User: My target is tRNA (guanine-N(1)-)-methyltransferase from Borreliella burgdorferi: MKFTVLSLFPAIIKPFFENSIMKKAINKGIVSFELVDVRDFSKDKHKRCDDLPYGGGAGMVLKAEPISFALEHVESAKKTTIFLSPSGIKYSQELAYSLSKREEIVIICGRYEGIDQRIIDLYVDFEISIGDYVLSSGEIAALVLIDSVYRLLDGVINPNSLLEESFGVKNGLLEYPHYTRPYDFKGIKVPEVLLSGHHANIKNWRLVKAREKTKKNRYDLYLKYLEIIGEDNGFDKKN

My starting design is a 64-residue minibinder: MAGAERHGDDWVTIDADDYDVAALKEAIREGLPILPVLSSGSEESKDKLAEFKRLRRELQRELR

Structure prediction before any mutation:
């Protein structure tokens, strides 16, 4: 899978592709990347890529022309093109999984108060929000997207680690609680079922705990899970 | 619908290589975000993605 990243500050992104896990994925041919410095496509003497917004307002807006030249240079019309913005659709593990099946994606990193809307209208296929907060650097959001997607590619991490993680495709529950040594920590003991060697009981206990955590911390996901149970002849043991 | 996969009320995936234009029109009328899928990295498949994006833009203008 190829990640093409358009940024004013590619130096923020570059170290991520040089880390030990990502570097191994690249050496195996699972991942490739291209970092595109948007400043190289500015016609301005000082390589400026921003201007004042029409209609007034605080701050600056990323200009359309440097971005459009960068997007045309990477042939974005032939690729899935993504913009990371608080105004985008909510990011999820399901969306990360959908993106992981692409051979190439183009990621536009935003800066300033935003990007000229005409770039979104003409070039962007999908606008994604990583959460209900604003970041100073769209590069940080791009790292979240890249990290969450590349680990889903075959041969990057142990497949068993993907089966039981939070937000799993199968049921969407939060992950069950984990315990390791020692048996007794500050008077709190490991649940006895986890020491029993009874794998069916362990699996059921973990499902109960995942449901409880999801209900407590993510009631919205818990309600979605209850709908799925009706279709799966579910885990509702009181029926 | 052929070549389309709905992800709840949040978005739809449409296969740019093999899709029903009726599915694309329905997604646009519903105002659903559309994630185009490309099954291969071939130049033919990339050209089909570019054609899909052009058609989507035309239909968005017509169905407003």

Where do they meet?

Model: The binder's W11, P33 and L35 cover a hydrophobic patch formed by target I89, L95, L99 and F126. Its second helix faces a charged region that includes target K78, K79, E104 and D125. All structures and binding outcomes here are computed predictions, with no measurements behind them.

User: Should I prioritize L35T when choosing which binders to make?

Model: No, predicted binding falls. L35, on the binder's third strand, rests against target L99 and F126. With threonine, the candidate has no reliable placement, perhaps because a short, polar side chain covers that patch poorly.

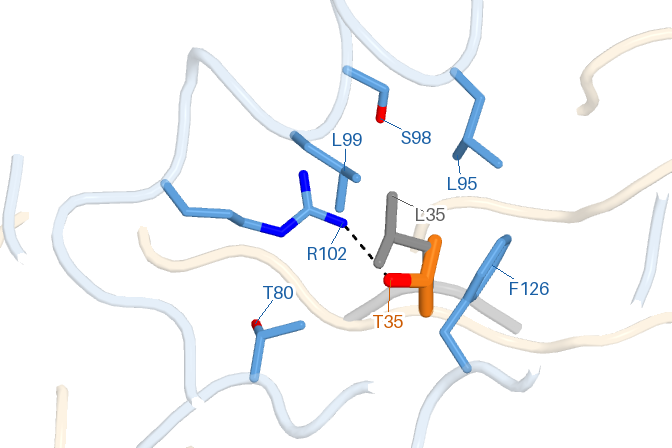
L35T near target L99 and F126, with the old side chain gray, the new one orange and target residues blue. Here and below, any dashes link polar atoms that lie close in one sampled model; some don't hold up in repeat predictions, and the text doesn't count them.

User: What's P33M likely to do to binding?

Model: Likely diminish it slightly. Either loop residue touches target I89 and F126. Target R102 gains a hydrogen bond to the backbone of binder P36 but loses contact with binder V37. These shifts don't clearly explain the dip.

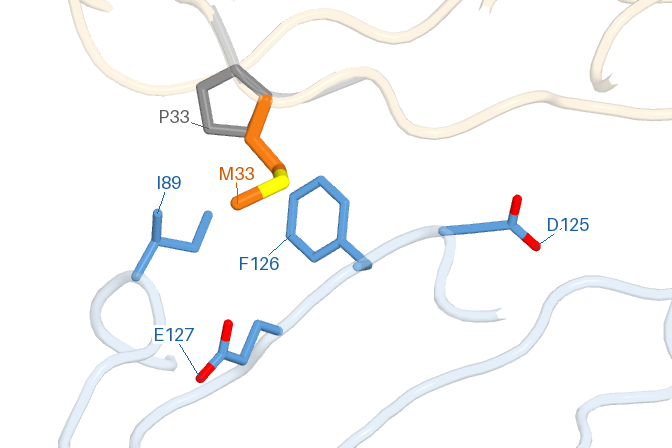
P33M beside target I89 and F126.

User: Is R56S affinity-enhancing, affinity-reducing or affinity-neutral?

Model: Mildly affinity-reducing, as modelled. Serine gives up the second helix's salt bridge from R56 to target D125. Binder R57 pairs with D125 instead, and binder A50 meets target A77, which may cushion the loss.

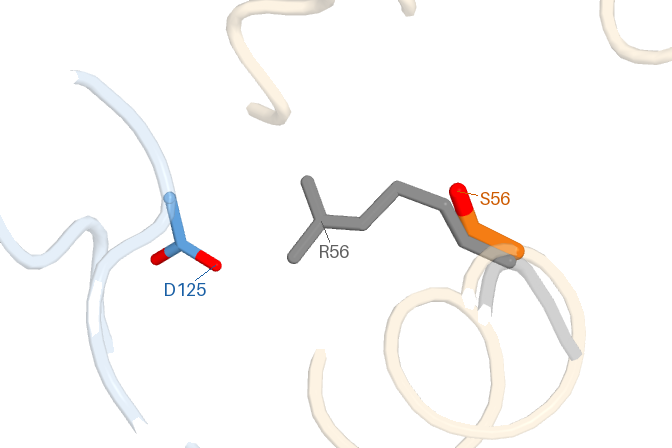
R56S with target D125.

User: Does L35Y give better affinity than the working design, still our starting sequence?

Model: No, predicted affinity is far poorer, and no convincing bound arrangement emerges. Tyrosine's rigid ring may be too bulky for leucine's place against target L99 and F126.

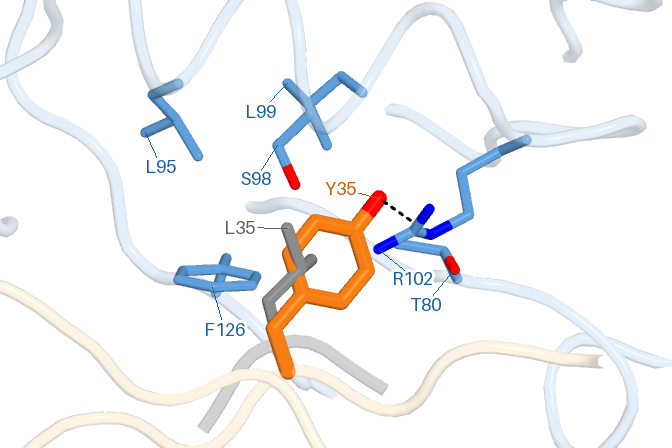
L35Y near target L95, L99 and F126.

User: Should I prioritize L35I?

Model: No, binding is expected to fall, and the binder's placement becomes uncertain. Isoleucine is also hydrophobic, but like threonine it branches next to the backbone. That suggests shape matters against target L99 and F126.

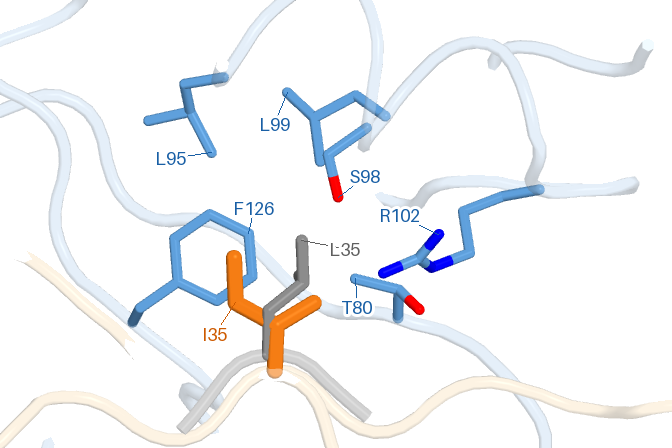
L35I facing target L99 and F126.

User: What are L35M, V37D and L38Y likely to do together?

Model: Likely enhance binding slightly, so this candidate becomes the working design. Flexible, unbranched methionine keeps leucine's contacts with target L99 and F126 and also reaches R102. On the same strand, D37 retains valine's contact with target R102 and adds a salt bridge. In the following loop, L38 only grazes that arginine, whereas Y38 hydrogen-bonds to the backbone of target E104. No single substitution can take the credit.

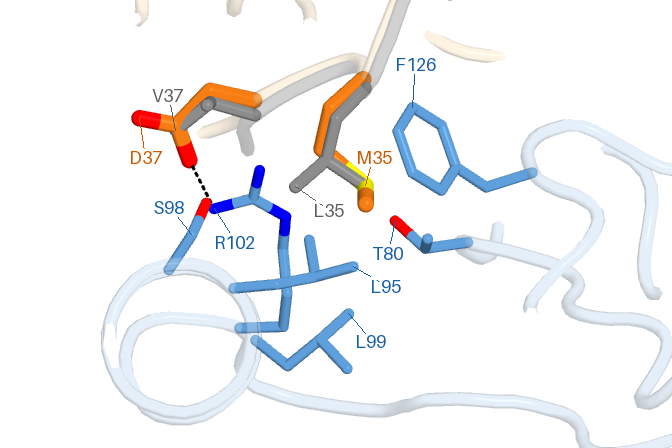
L35M and V37D with target L99, R102 and F126.

User: How would you categorise P33V, S40Q and L49V combined?

Model: Affinity-reducing, by prediction. On the second helix, L49 touches target K78 and K79, while the shorter valine reaches only K78. V33 adds target I89 to proline's F126 contact, and position 40 still just brushes target E103. Binder M35 also loses target L99, and hydrogen bonds to target R102 and E104 disappear. Those losses may outweigh the gains.

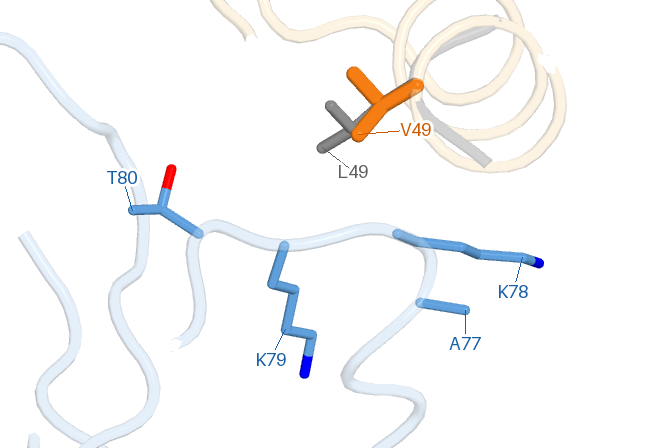
L49V beside target K78 and K79.

User: Do A2P, D37V and Y38K give better affinity than the working design has?

Model: Yes, better computed affinity, and all three carry forward alongside M35. K38 trades tyrosine's hydrogen bond for salt bridges with target E103 and E104, a plausible fit for a positive side chain. Restored V37 touches target R102 without the salt bridge, and position 2 has no lasting contact either way. Binder M35 also gains target L95, and the backbone hydrogen bond from binder P36 moves from target R102 to T80. The individual effects remain unseparated.

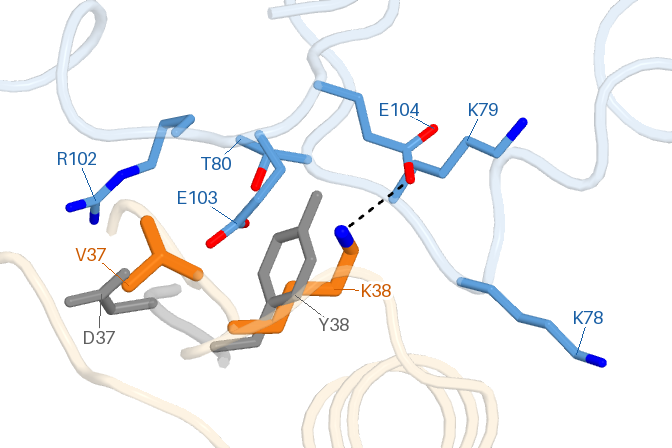
Y38K and D37V near target R102, E103 and E104.

User: Should I prioritize a candidate with W11R, P36Q and E43G?

Model: No, predicted binding falls sharply, with no dependable complex. In the working design, W11 on the second strand lies against target I89, E94, L95 and F126, P36 contacts target T80 and D125, and E43 skims target K78. Putting a charge on the hydrophobic patch could be costly, as could losing proline's rigidity.

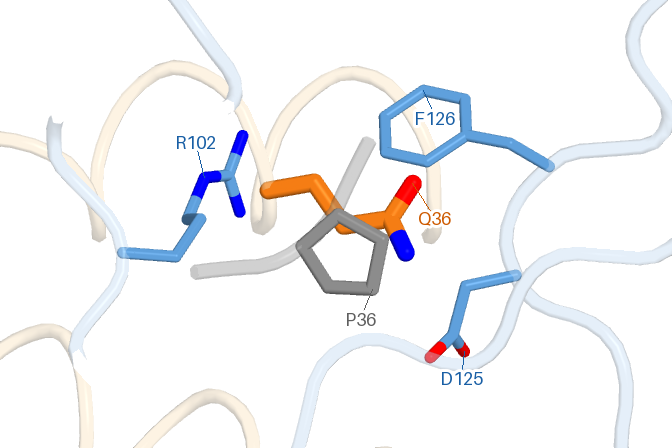
P36Q with target R102, D125 and F126.

User: What are D10I, P36N and K53N likely to do?

Model: Likely diminish binding greatly, leaving the binder without a settled position. D10 hardly reaches target I89, but K53 on the second helix forms a salt bridge with target D125 and hydrogen-bonds to the backbone of target S76, A77 and K79. Neutral asparagine is probably too short for that role, though replacing P36 may also contribute.

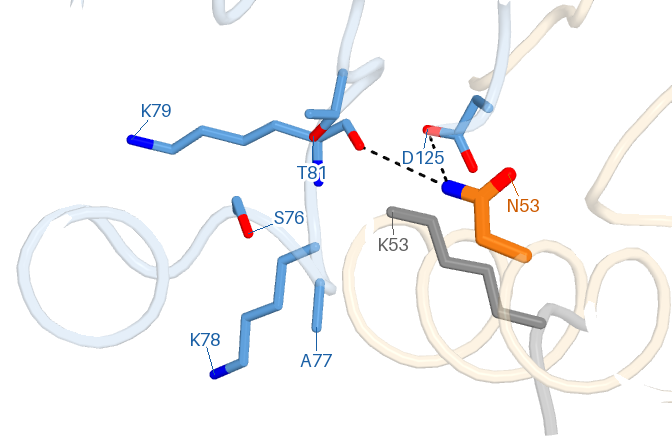
K53N among target S76, A77, K79 and D125.

User: Categorise V37I, K38P and S39R together.

Model: Strongly affinity-reducing, as predicted. I37 keeps valine's contact with target R102, but P38 loses the salt bridges to target E103 and E104. R39 finds no stable partner, where serine grazes target E103. Binder P36 also loses its hydrogen bond to target T80. Lost charge pairing and a constrained loop are both possible causes.

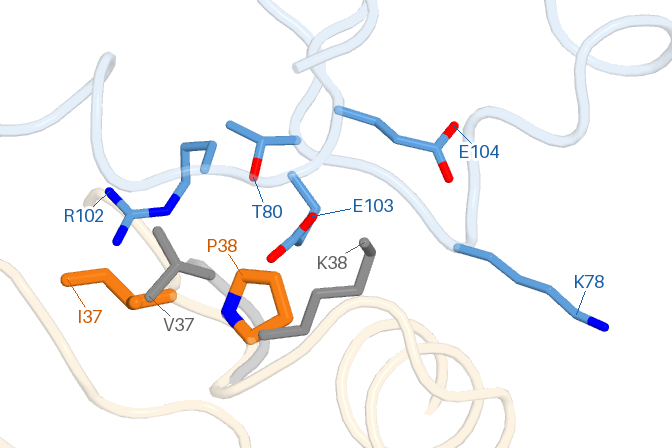
K38P and V37I near target R102, E103 and E104.

User: Do H7Y, M35L and S39R improve on the working design's affinity?

Model: No, modelled affinity is much poorer. H7, on the first strand, hydrogen-bonds to target E94, while tyrosine only skims E94 and S98. L35 keeps target L99 and F126 but lacks methionine's L95 contact. Position 39 stays marginal, and binder K38 loses its salt bridge to target E103. The damage may be shared among these changes.

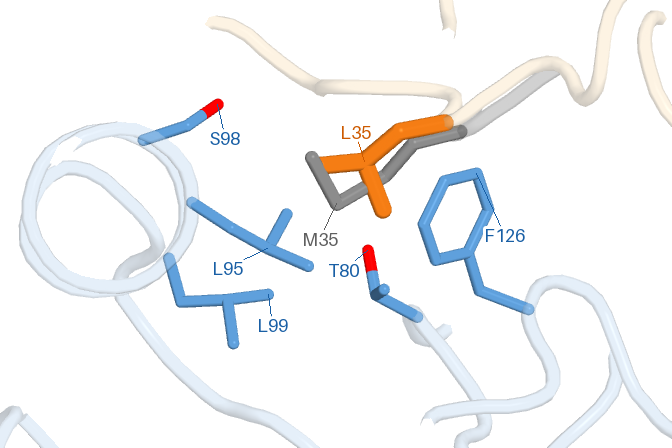
M35L beside target L95, L99 and F126.

User: Should I prioritize K46R?

Model: Yes, predicted binding rises slightly, and R46 joins the working design. This second-helix position keeps its contact with target K78 and gains a salt bridge to target E104. Arginine's longer reach may help, while the nearby positive charge of target K79 may limit the benefit. Binder W11 and M35 also lose contact with target I89 and L95, respectively.

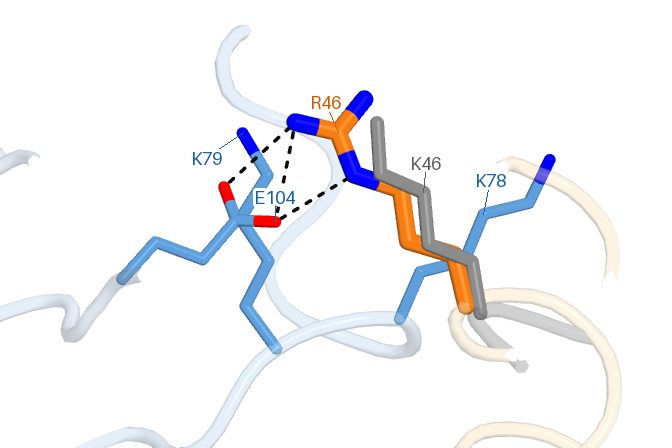
K46R with target K78, K79 and E104.

User: What are H7N, M35Q and K38F likely to do?

Model: Likely diminish binding severely, and no trustworthy placement emerges. Asparagine may miss histidine's hydrogen bond to target E94, glutamine brings a polar group to target L99 and F126, and phenylalanine cannot replace lysine's salt bridge to target E104. Which matters most is unresolved.

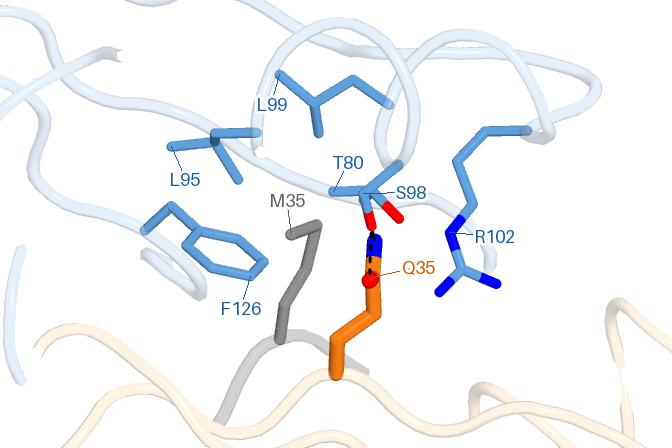
M35Q near target L99 and F126.

User: Which design comes out best overall?

Model: The one carrying A2P, L35M, L38K and K46R: MPGAERHGDDWVTIDADDYDVAALKEAIREGLPIMPVKSSGSEESRDKLAEFKRLRRELQRELR

Its predicted binding is far better than the starting design's, with moderate confidence in the modelled interface.

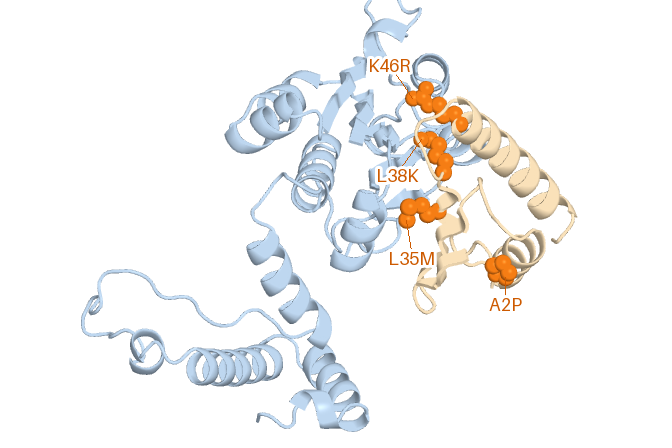
The final complex, with the target pale blue, the binder pale orange and side chains that differ from the start as orange spheres.

User: What does this target want from a binder?

Model: The predictions favor hydrophobic cover over target L95, L99 and F126, supplied by binder W11 and M35, with P33 alongside. Position 35 appears to need a nonpolar side chain without a bulky ring or a branch next to the backbone. Methionine and leucine fit, while threonine, isoleucine and tyrosine each lower predicted binding.

Around that patch, they favor long, positive side chains: binder K38 and R46 toward target E104, and binder K53 and R56 toward target D125. They also support keeping binder H7 against target E94 and binder P36 against target T80 and D125.

Candidates that put polar residues at 11 or 35, replace H7 or P36, or remove the charge at 38 or 53 fare poorly in prediction. Only positions 33, 35, 46 and 56 are changed alone, so advice on the others is inferred from combined substitutions and their contacts.